# Side-chain replacements in a nanobody designed against Dps

The target is Dps, the bacterial DNA starvation/stationary phase protection protein. The site is mostly helical, with some adjoining loop residues, and the binder is a nanobody (VHH).

Target sequence: MKLRKTRHPLDKQSREKSVALLNDFLVLAIDLRLQVKQAHWNVRGPNFISLHELFDRLAGELEETIDELAERVTALGGRALGTANRIASKTDLDDLPKKATGGAELVALIADRYASVAECAGLAIERAQKVDDEVTADLFIKTAHGLDRALWFLEATLEVAPEPCGCEESCSVPSPESDGVAADMKSGA

Starting binder sequence: DVQLQESGGGSVQAGGSLTLSCTASGLLSDEIINGWYRQAPGKERELIATILPGDIPIYKDSVQGRFIITRDNTGDNTKSTVTLQMNRLKPEDTAVYYCNTHDLYYRRPTWGQGTRVTVSS

Here is the predicted structure of the unmutated complex.
Amino acid sequence: MKLRKTRHPLDKQSREKSVALLNDFLVLAIDLRLQVKQAHWNVRGPNFISLHELFDRLAGELEETIDELAERVTALGGRALGTANRIASKTDLDDLPKKATGGAELVALIADRYASVAECAGLAIERAQKVDDEVTADLFIKTAHGLDRALWFLEATLEVAPEPCGCEESCSVPSPESDGVAADMKSGA
Amino acid sequence: DVQLQESGGGSVQAGGSLTLSCTASGLLSDEIINGWYRQAPGKERELIATILPGDIPIYKDSVQGRFIITRDNTGDNTKSTVTLQMNRLKPEDTAVYYCNTHDLYYRRPTWGQGTRVTVSS
Repeated sequence: MKLRKTRHPLDKQSREKSVALLNDFLVLAIDLRLQVKQAHWNVRGPNFISLHELFDRLAGELEETIDELAERVTALGGRALGTANRIASKTDLDDLPKKATGGAELVALIADRYASVAECAGLAIERAQKVDDEVTADLFIKTAHGLDRALWFLEATLEVAPEPCGCEESCSVPSPESDGVAADMKSGA
Repeated sequence: DVQLQESGGGSVQAGGSLTLSCTASGLLSDEIINGWYRQAPGKERELIATILPGDIPIYKDSVQGRFIITRDNTGDNTKSTVTLQMNRLKPEDTAVYYCNTHDLYYRRPTWGQGTRVTVSS
């Protein structure tokens, strides 16, 4: 897609590559928001009120992220691409199972999707840096931080009994160097 | 470094109430997650209540409606007090209760030493 002319200081080739990265990531961010919103609508069970509120808050945070990514596209002279037909044809996220309504079940499913999108944000940071677009890389770093924080909230509701860390009352997670918001953030997508 | 001080355990008859308290100090942010766990004799430690940033509470089914987790942060993000109000206690609630605090800047949660709760029939 041809970029419009702009006074932006990045060269055209770098802007083209950044626009492509941003539009590709926008697909995943929009799909994730829709899935979080569906979880918000359908969650049932004893923690319904809390999870209903949590999912709604997370969807709102994703909406802000989506807007920032889309506006970076246009600031670089591109066109932001976020229609339902494009998302459906390009997303790598698995769809939510239609019958999923249990609170713990939905939290686990949404956490898996967050982990997948966070992995993609990490790759996008590296690619933006390689084209010398540090401002786009910074936006992806901000995005990754928000995804990590959301994953941390989601996983905290699924916490299992703590395992020893060298004493009887040790933490529930592995050593600090293996700690993260998720045990495995890799995605097969 | 985060430091924890727990209090409020003891003995009570079934149907009674107890309030557990856990104060964390040395926090680096107001985005903290607190949890209450318990370990009954011969059982694995289990998570029974969590409070997320924004004070969103999550409960295990066995305590939902009887236990209430709340949190009071000081105005400077360095301290947090989390409270577990335990109502309509049952003998099955007999356990050692542990709090934890997880500030995202510290990759590992900090744990209390535990406080014993005994519920007699």

On the target, the site spans helical residues from S50 to E61 and from H145 to V160, with P46, N47 and A161 in loops. At the start, the binder's CDR1 meets target R149, W152, F153 and A156, its CDR2 reaches from N47 to R57 and across to the other helical stretch, and its CDR3 lies against W152. Numbering is sequential along each chain and follows no antibody scheme.

All structures and effects described here come from computation, not from experiment. Each trial makes one replacement in the parent, meaning the best design up to that point.

## Trial 1: H102->F

The H102->F variant is predicted to leave the binder far less able to bind Dps. In the parent, H102 of CDR3 both rests against target W152 and forms a hydrogen bond with it. Phenylalanine keeps a ring but cannot make that bond, which may explain the loss, although the variant cannot be placed reliably on the target.

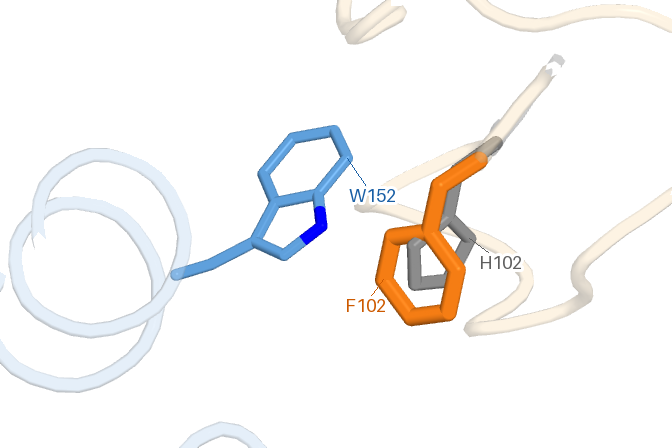
H102->F beside target W152, with the variant laid onto the parent's pose; in the close-ups the old side chain is gray, the new one orange and target residues blue. The close-ups each come from a single predicted structure, whose polar contacts are dashed; the text counts only contacts that most of the models share.

## Trial 2: G54->D

If G54->D is introduced into CDR2, binding is expected to weaken sharply. Binder G54 only grazes target R57. An aspartate might seem a natural partner for that arginine, but no dependable pose emerges. Possibly a short, charged side chain loses too much water here without finding a good salt bridge.

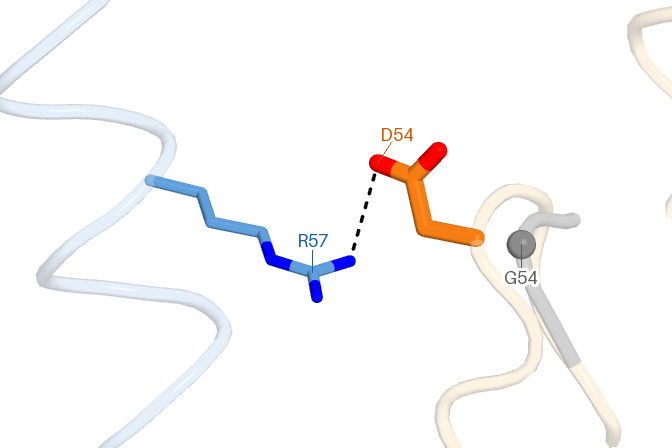
G54->D near target R57.

## Trial 3: N34->D

Relative to the parent, N34->D makes the predicted interaction stronger. Neither residue at this CDR1 position keeps a steady contact with the target, but the pose shifts. Framework L47 gains contact with target V160, while binder I33 leaves target F153, binder R45 leaves target P162, and binder Q64 loses its hydrogen bond to the target P46 backbone. These changes do not clearly explain the gain, which is presumably indirect. D34 is carried forward.

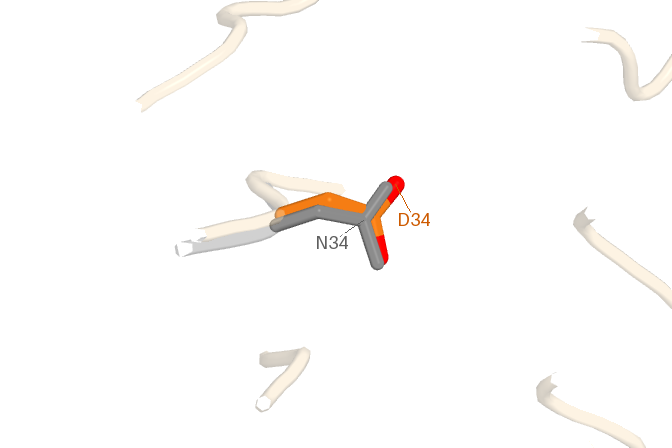
N34->D, with the old binder laid onto the new pose and no target residue close enough to draw.

## Trial 4: L104->V

L104->V leaves the binder's modelled hold on the target much looser. L104 in CDR3 nestles against target R149 and W152, whereas valine only skims them. Being one carbon shorter and branched close to the backbone, valine probably lacks the reach to cover this surface.

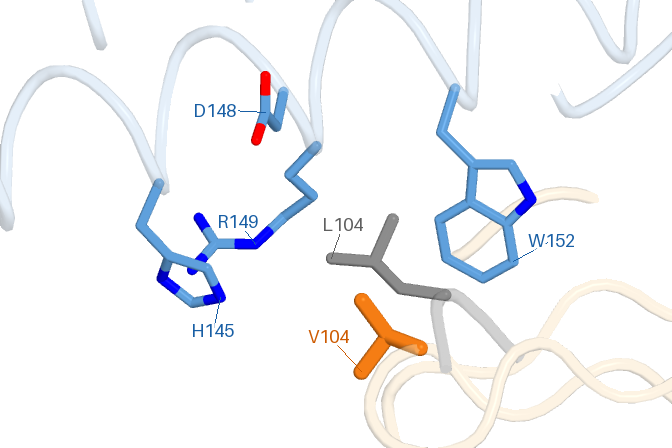
L104->V with target H145, D148, R149 and W152.

## Trial 5: I58->M

In the predictions, the I58->M variant looks like neither a better nor a worse binder than the parent. I58 in CDR2 contacts target N47, L51, T157 and V160. Methionine keeps the first three and exchanges V160 for S50. This spot seems to accept either nonpolar side chain, and the parent keeps I58.

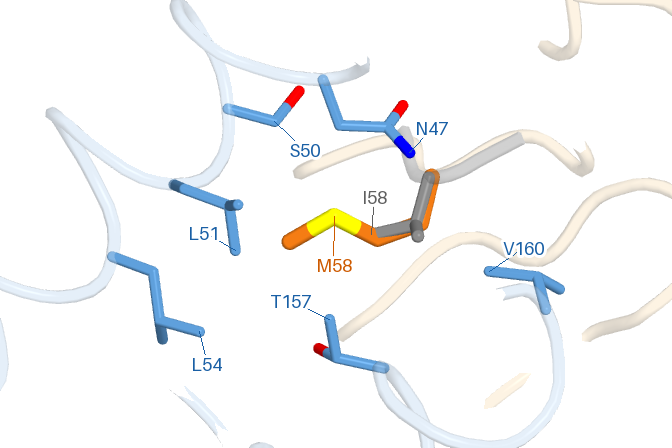
I58->M among target N47, S50, L51, L54, T157 and V160.

## Trial 6: L104->Y

The L104->Y variant is predicted to bind the target less well. Tyrosine preserves the leucine's contacts with target R149 and W152 and extends to H145, so a wider footprint is not enough. Together with the larger loss for valine, this suggests that the position favors leucine's particular length and shape.

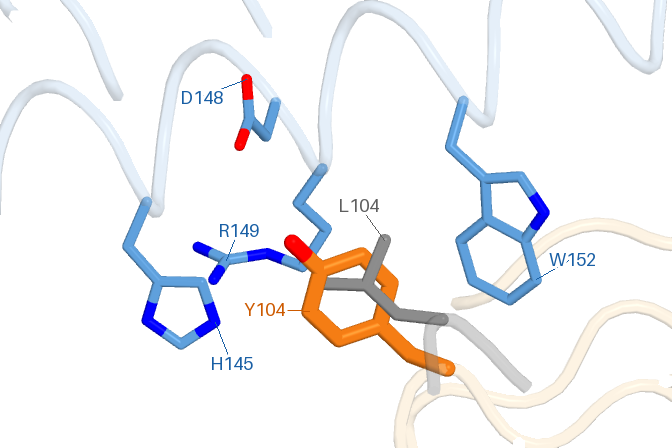
L104->Y with target H145, D148, R149 and W152.

## Trial 7: I32->W

The I32->W variant is expected to be far less able to bind. I32 in CDR1 makes only glancing contact with target W152, and with tryptophan there the model finds no trustworthy placement. The large indole may crowd this edge of the interface or disturb the loop.

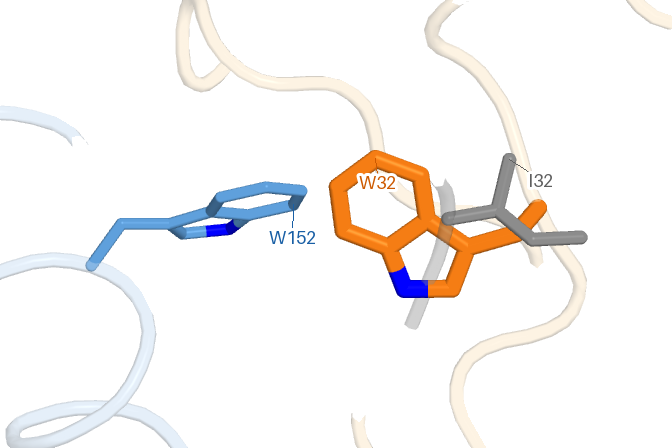
I32->W near target W152, with the variant laid onto the parent's pose.

## Trial 8: Y105->N

If Y105->N is introduced, predicted binding weakens greatly. Y105 in CDR3 only brushes target H145, and the position of the asparagine variant on the target is uncertain. So light a contact does not explain so large a loss; the aromatic ring may help to support CDR3 itself.

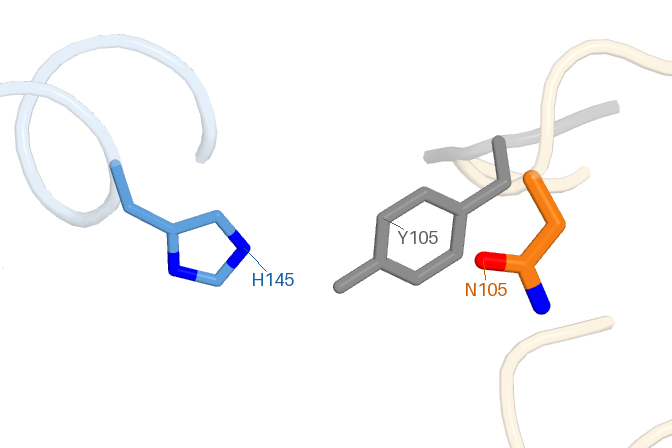
Y105->N near target H145, with the variant laid onto the parent's pose.

## Trial 9: I32->V

Relative to the parent, I32->V strengthens the computed interaction. Valine grazes target W152 just as isoleucine does, so the contacts offer no direct explanation. Given the result with tryptophan, a compact side chain may let CDR1 settle more comfortably beside the helix. V32 joins D34 in the parent.

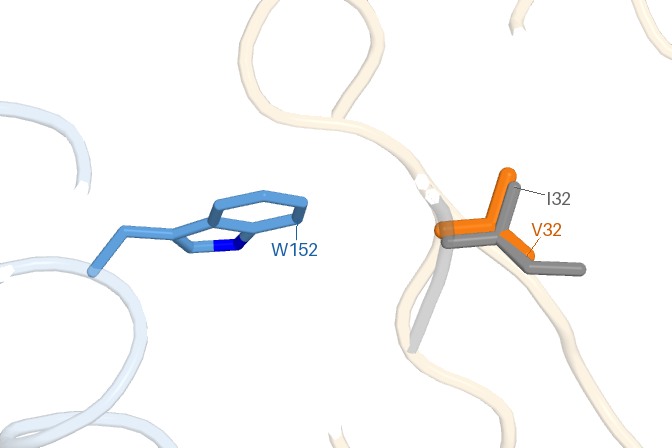
I32->V near target W152.

## Trial 10: G54->W

G54->W leaves the predicted hold on the target tighter. In the parent, binder G54 offers a backbone hydrogen bond to target R57. Tryptophan gives that up and spreads across target L54, R57, L58, E61 and F153, bridging the two helical stretches. Its ring probably covers the leucines, the phenylalanine and the nonpolar stems of the charged residues, which the aspartate of trial 2 could not do.

Elsewhere, binder D103 gains a backbone hydrogen bond to target W152, and binder Y106 comes to rest on the same residue. Binder I58 loses target L51, binder L104 loses target R149, and binder Y105 loses a hydrogen bond it makes to target H145 in this parent. W54 is carried forward with V32 and D34.

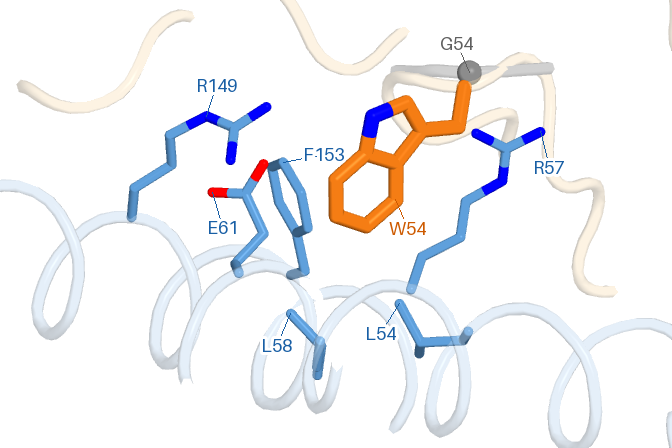
G54->W with target L54, R57, L58, E61, R149 and F153.

## Trial 11: Y59->G

The Y59->G variant looks like a far worse binder than the parent in the predictions. Y59 in CDR2 hydrogen-bonds to target N47 through its backbone. Glycine could in principle do the same, yet the variant has no reliable pose. Removing the ring and freeing the backbone may unsettle the segment that presents this bond.

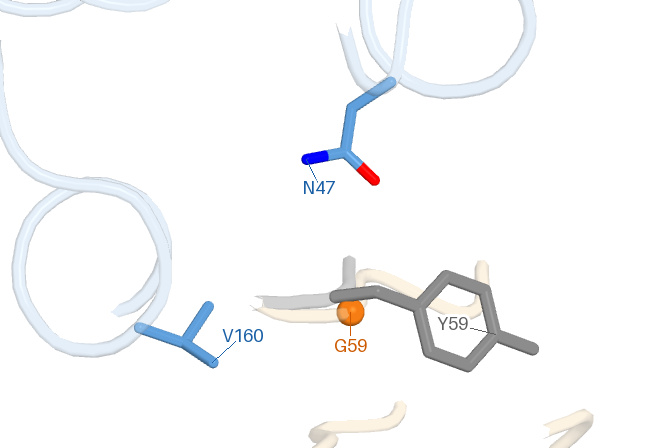
Y59->G with target N47 and V160, the variant laid onto the parent's pose.

## Trial 12: I56->Y

The I56->Y variant is computed to bind much less well. I56 in CDR2 fits against target S50, E53 and L54 on the helix surface. With tyrosine, the model cannot settle on an arrangement. A long ring with a polar tip probably suits this spot less well than a compact aliphatic group.

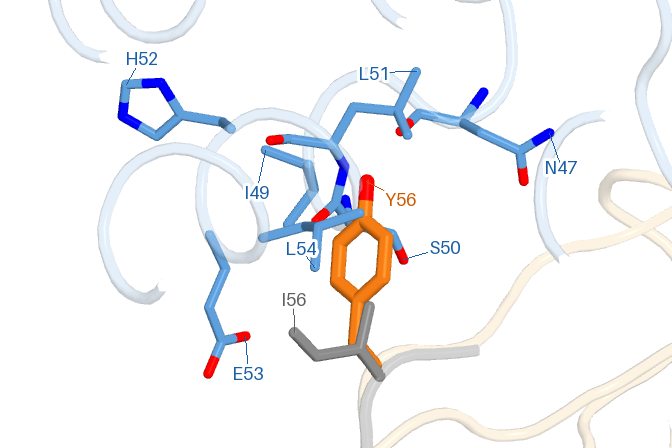
I56->Y beside target N47 and I49 to L54, with the variant laid onto the parent's pose.

## Trial 13: P53->L

The P53->L variant is predicted to leave the binder far less able to engage Dps. Binder P53 lies against target F153. Leucine is also nonpolar, but the variant cannot be positioned with confidence. Proline's constrained backbone may shape the CDR2 turn that carries W54, or leucine may simply be too large.

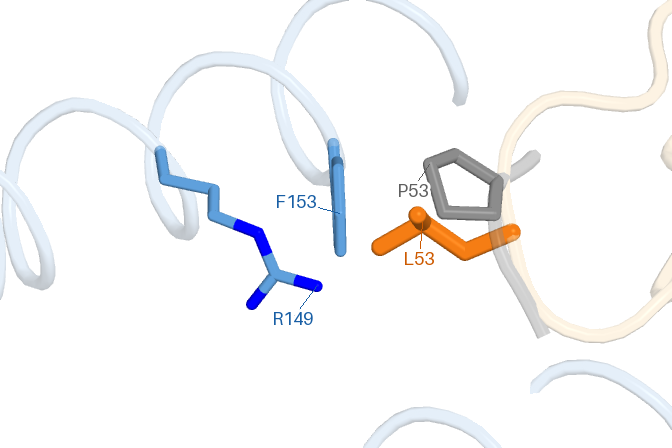
P53->L with target R149 and F153, the variant laid onto the parent's pose.

## Trial 14: P57->S

If P57->S is introduced, binding is expected to weaken. Both residues at this CDR2 position make a backbone hydrogen bond to target S50. With serine, binder I58 gains contact with target N47 and L51, while binder D103 loses its backbone bond to target W152. Proline's stiffness may help keep the binder seated across the whole site, and it is retained.

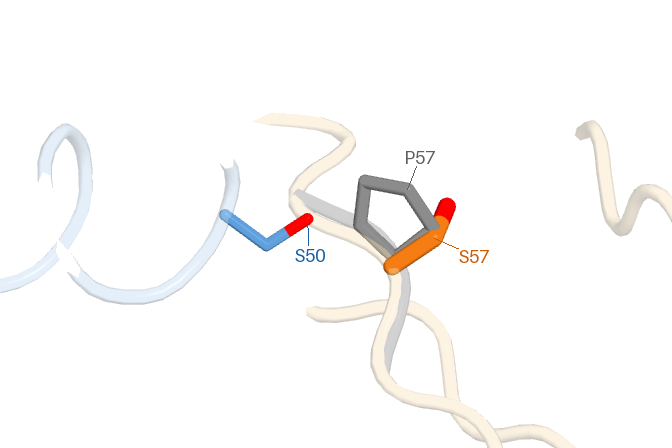
P57->S with target S50.

## Trial 15: I56->R

Relative to the parent, I56->R makes the modelled interaction far weaker. Isoleucine sits on target S50, E53 and L54, but arginine does not pair with E53. The binder instead adopts a different pose, in which R56 contacts target D92, hydrogen-bonds with D92 and L93, and forms a salt bridge with D94. These polar contacts apparently cannot make up for the original fit. As with tyrosine, a long side chain with a polar end seems unsuitable here.

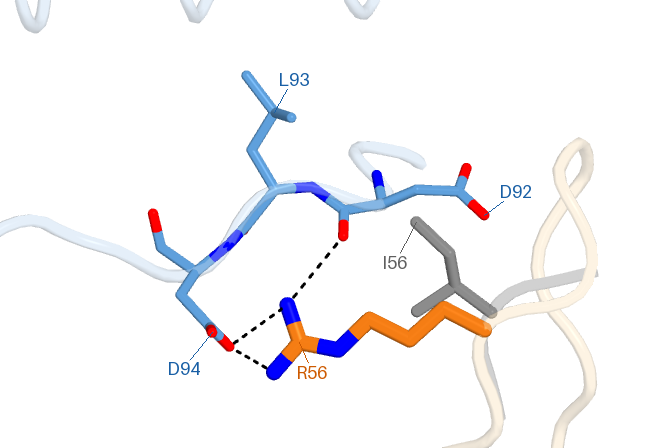
I56->R with target D92, L93 and D94, the old binder laid onto the new pose.

## Trial 16: H102->F

H102->F, now made in the parent carrying V32, D34 and W54, again leaves the predicted hold much looser. Phenylalanine still lies against target W152 but lacks histidine's hydrogen bond, and the pose shifts. Binder I33 loses target F153 and A156, and binder L47 loses target E159, while binder I58 gains target N47 and binder L104 gains target F153. The similar result in both backgrounds suggests that the hydrogen bond helps to position the binder.

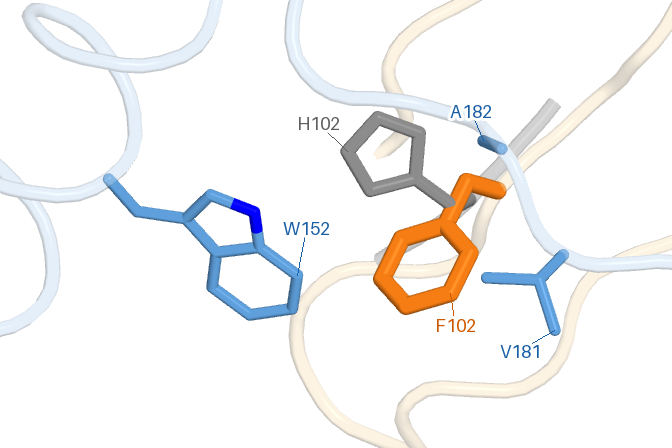
H102->F with target W152, V181 and A182, the old binder laid onto the new pose.

## Trial 17: Y59->F

In the predictions, the Y59->F variant looks about as good a binder as the parent. The backbone hydrogen bond to target N47 persists, so the tyrosine hydroxyl appears dispensable. Set beside the glycine result, this points to the ring, or at least a substantial side chain, as the useful feature. The parent keeps Y59.

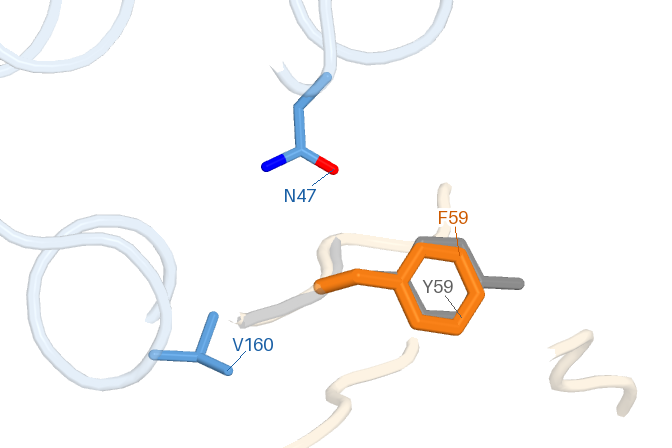
Y59->F with target N47 and V160.

## The best design and what the target favors

The best design carries I32->V, N34->D and G54->W. It is predicted to bind far better than the starting design, and its interface is modelled with confidence.

Final binder sequence: DVQLQESGGGSVQAGGSLTLSCTASGLLSDEVIDGWYRQAPGKERELIATILPWDIPIYKDSVQGRFIITRDNTGDNTKSTVTLQMNRLKPEDTAVYYCNTHDLYYRRPTWGQGTRVTVSS

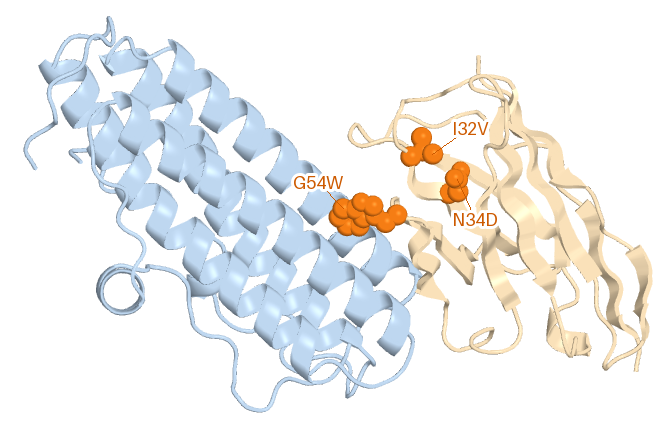
The whole final complex, with the target pale blue, the binder pale orange and the side chains that differ from the start as orange spheres.

The predictions favor a binder that covers the nonpolar surface of both helical stretches and is positioned by hydrogen bonds. Target W152 is central, engaging binder I33, H102, D103, L104 and Y106. Histidine, with its hydrogen-bonding ring, is favored over phenylalanine at binder position 102, and leucine over valine or tyrosine at 104. Binder E31 forms a salt bridge with target R149, although no replacement tests its contribution.

The patch around target L54, L58 and F153 favors a large aromatic side chain at binder position 54. The rest of CDR2 does best with a compact aliphatic residue at 56, prolines at 53 and 57, isoleucine or methionine at 58, and tyrosine or phenylalanine at 59. The backbone at binder positions 57 and 59 supplies hydrogen bonds to target S50 and N47. Binder positions with little direct contact also matter, with valine favored at 32, aspartate at 34 and tyrosine at 105.

The predictions argue against tryptophan at binder position 32, aspartate at 54, long polar-tipped side chains at 56, and removing the ring at 59 or 105. A nearby target charge is not by itself a reason to introduce the opposite charge, and added contacts do not guarantee better predicted binding.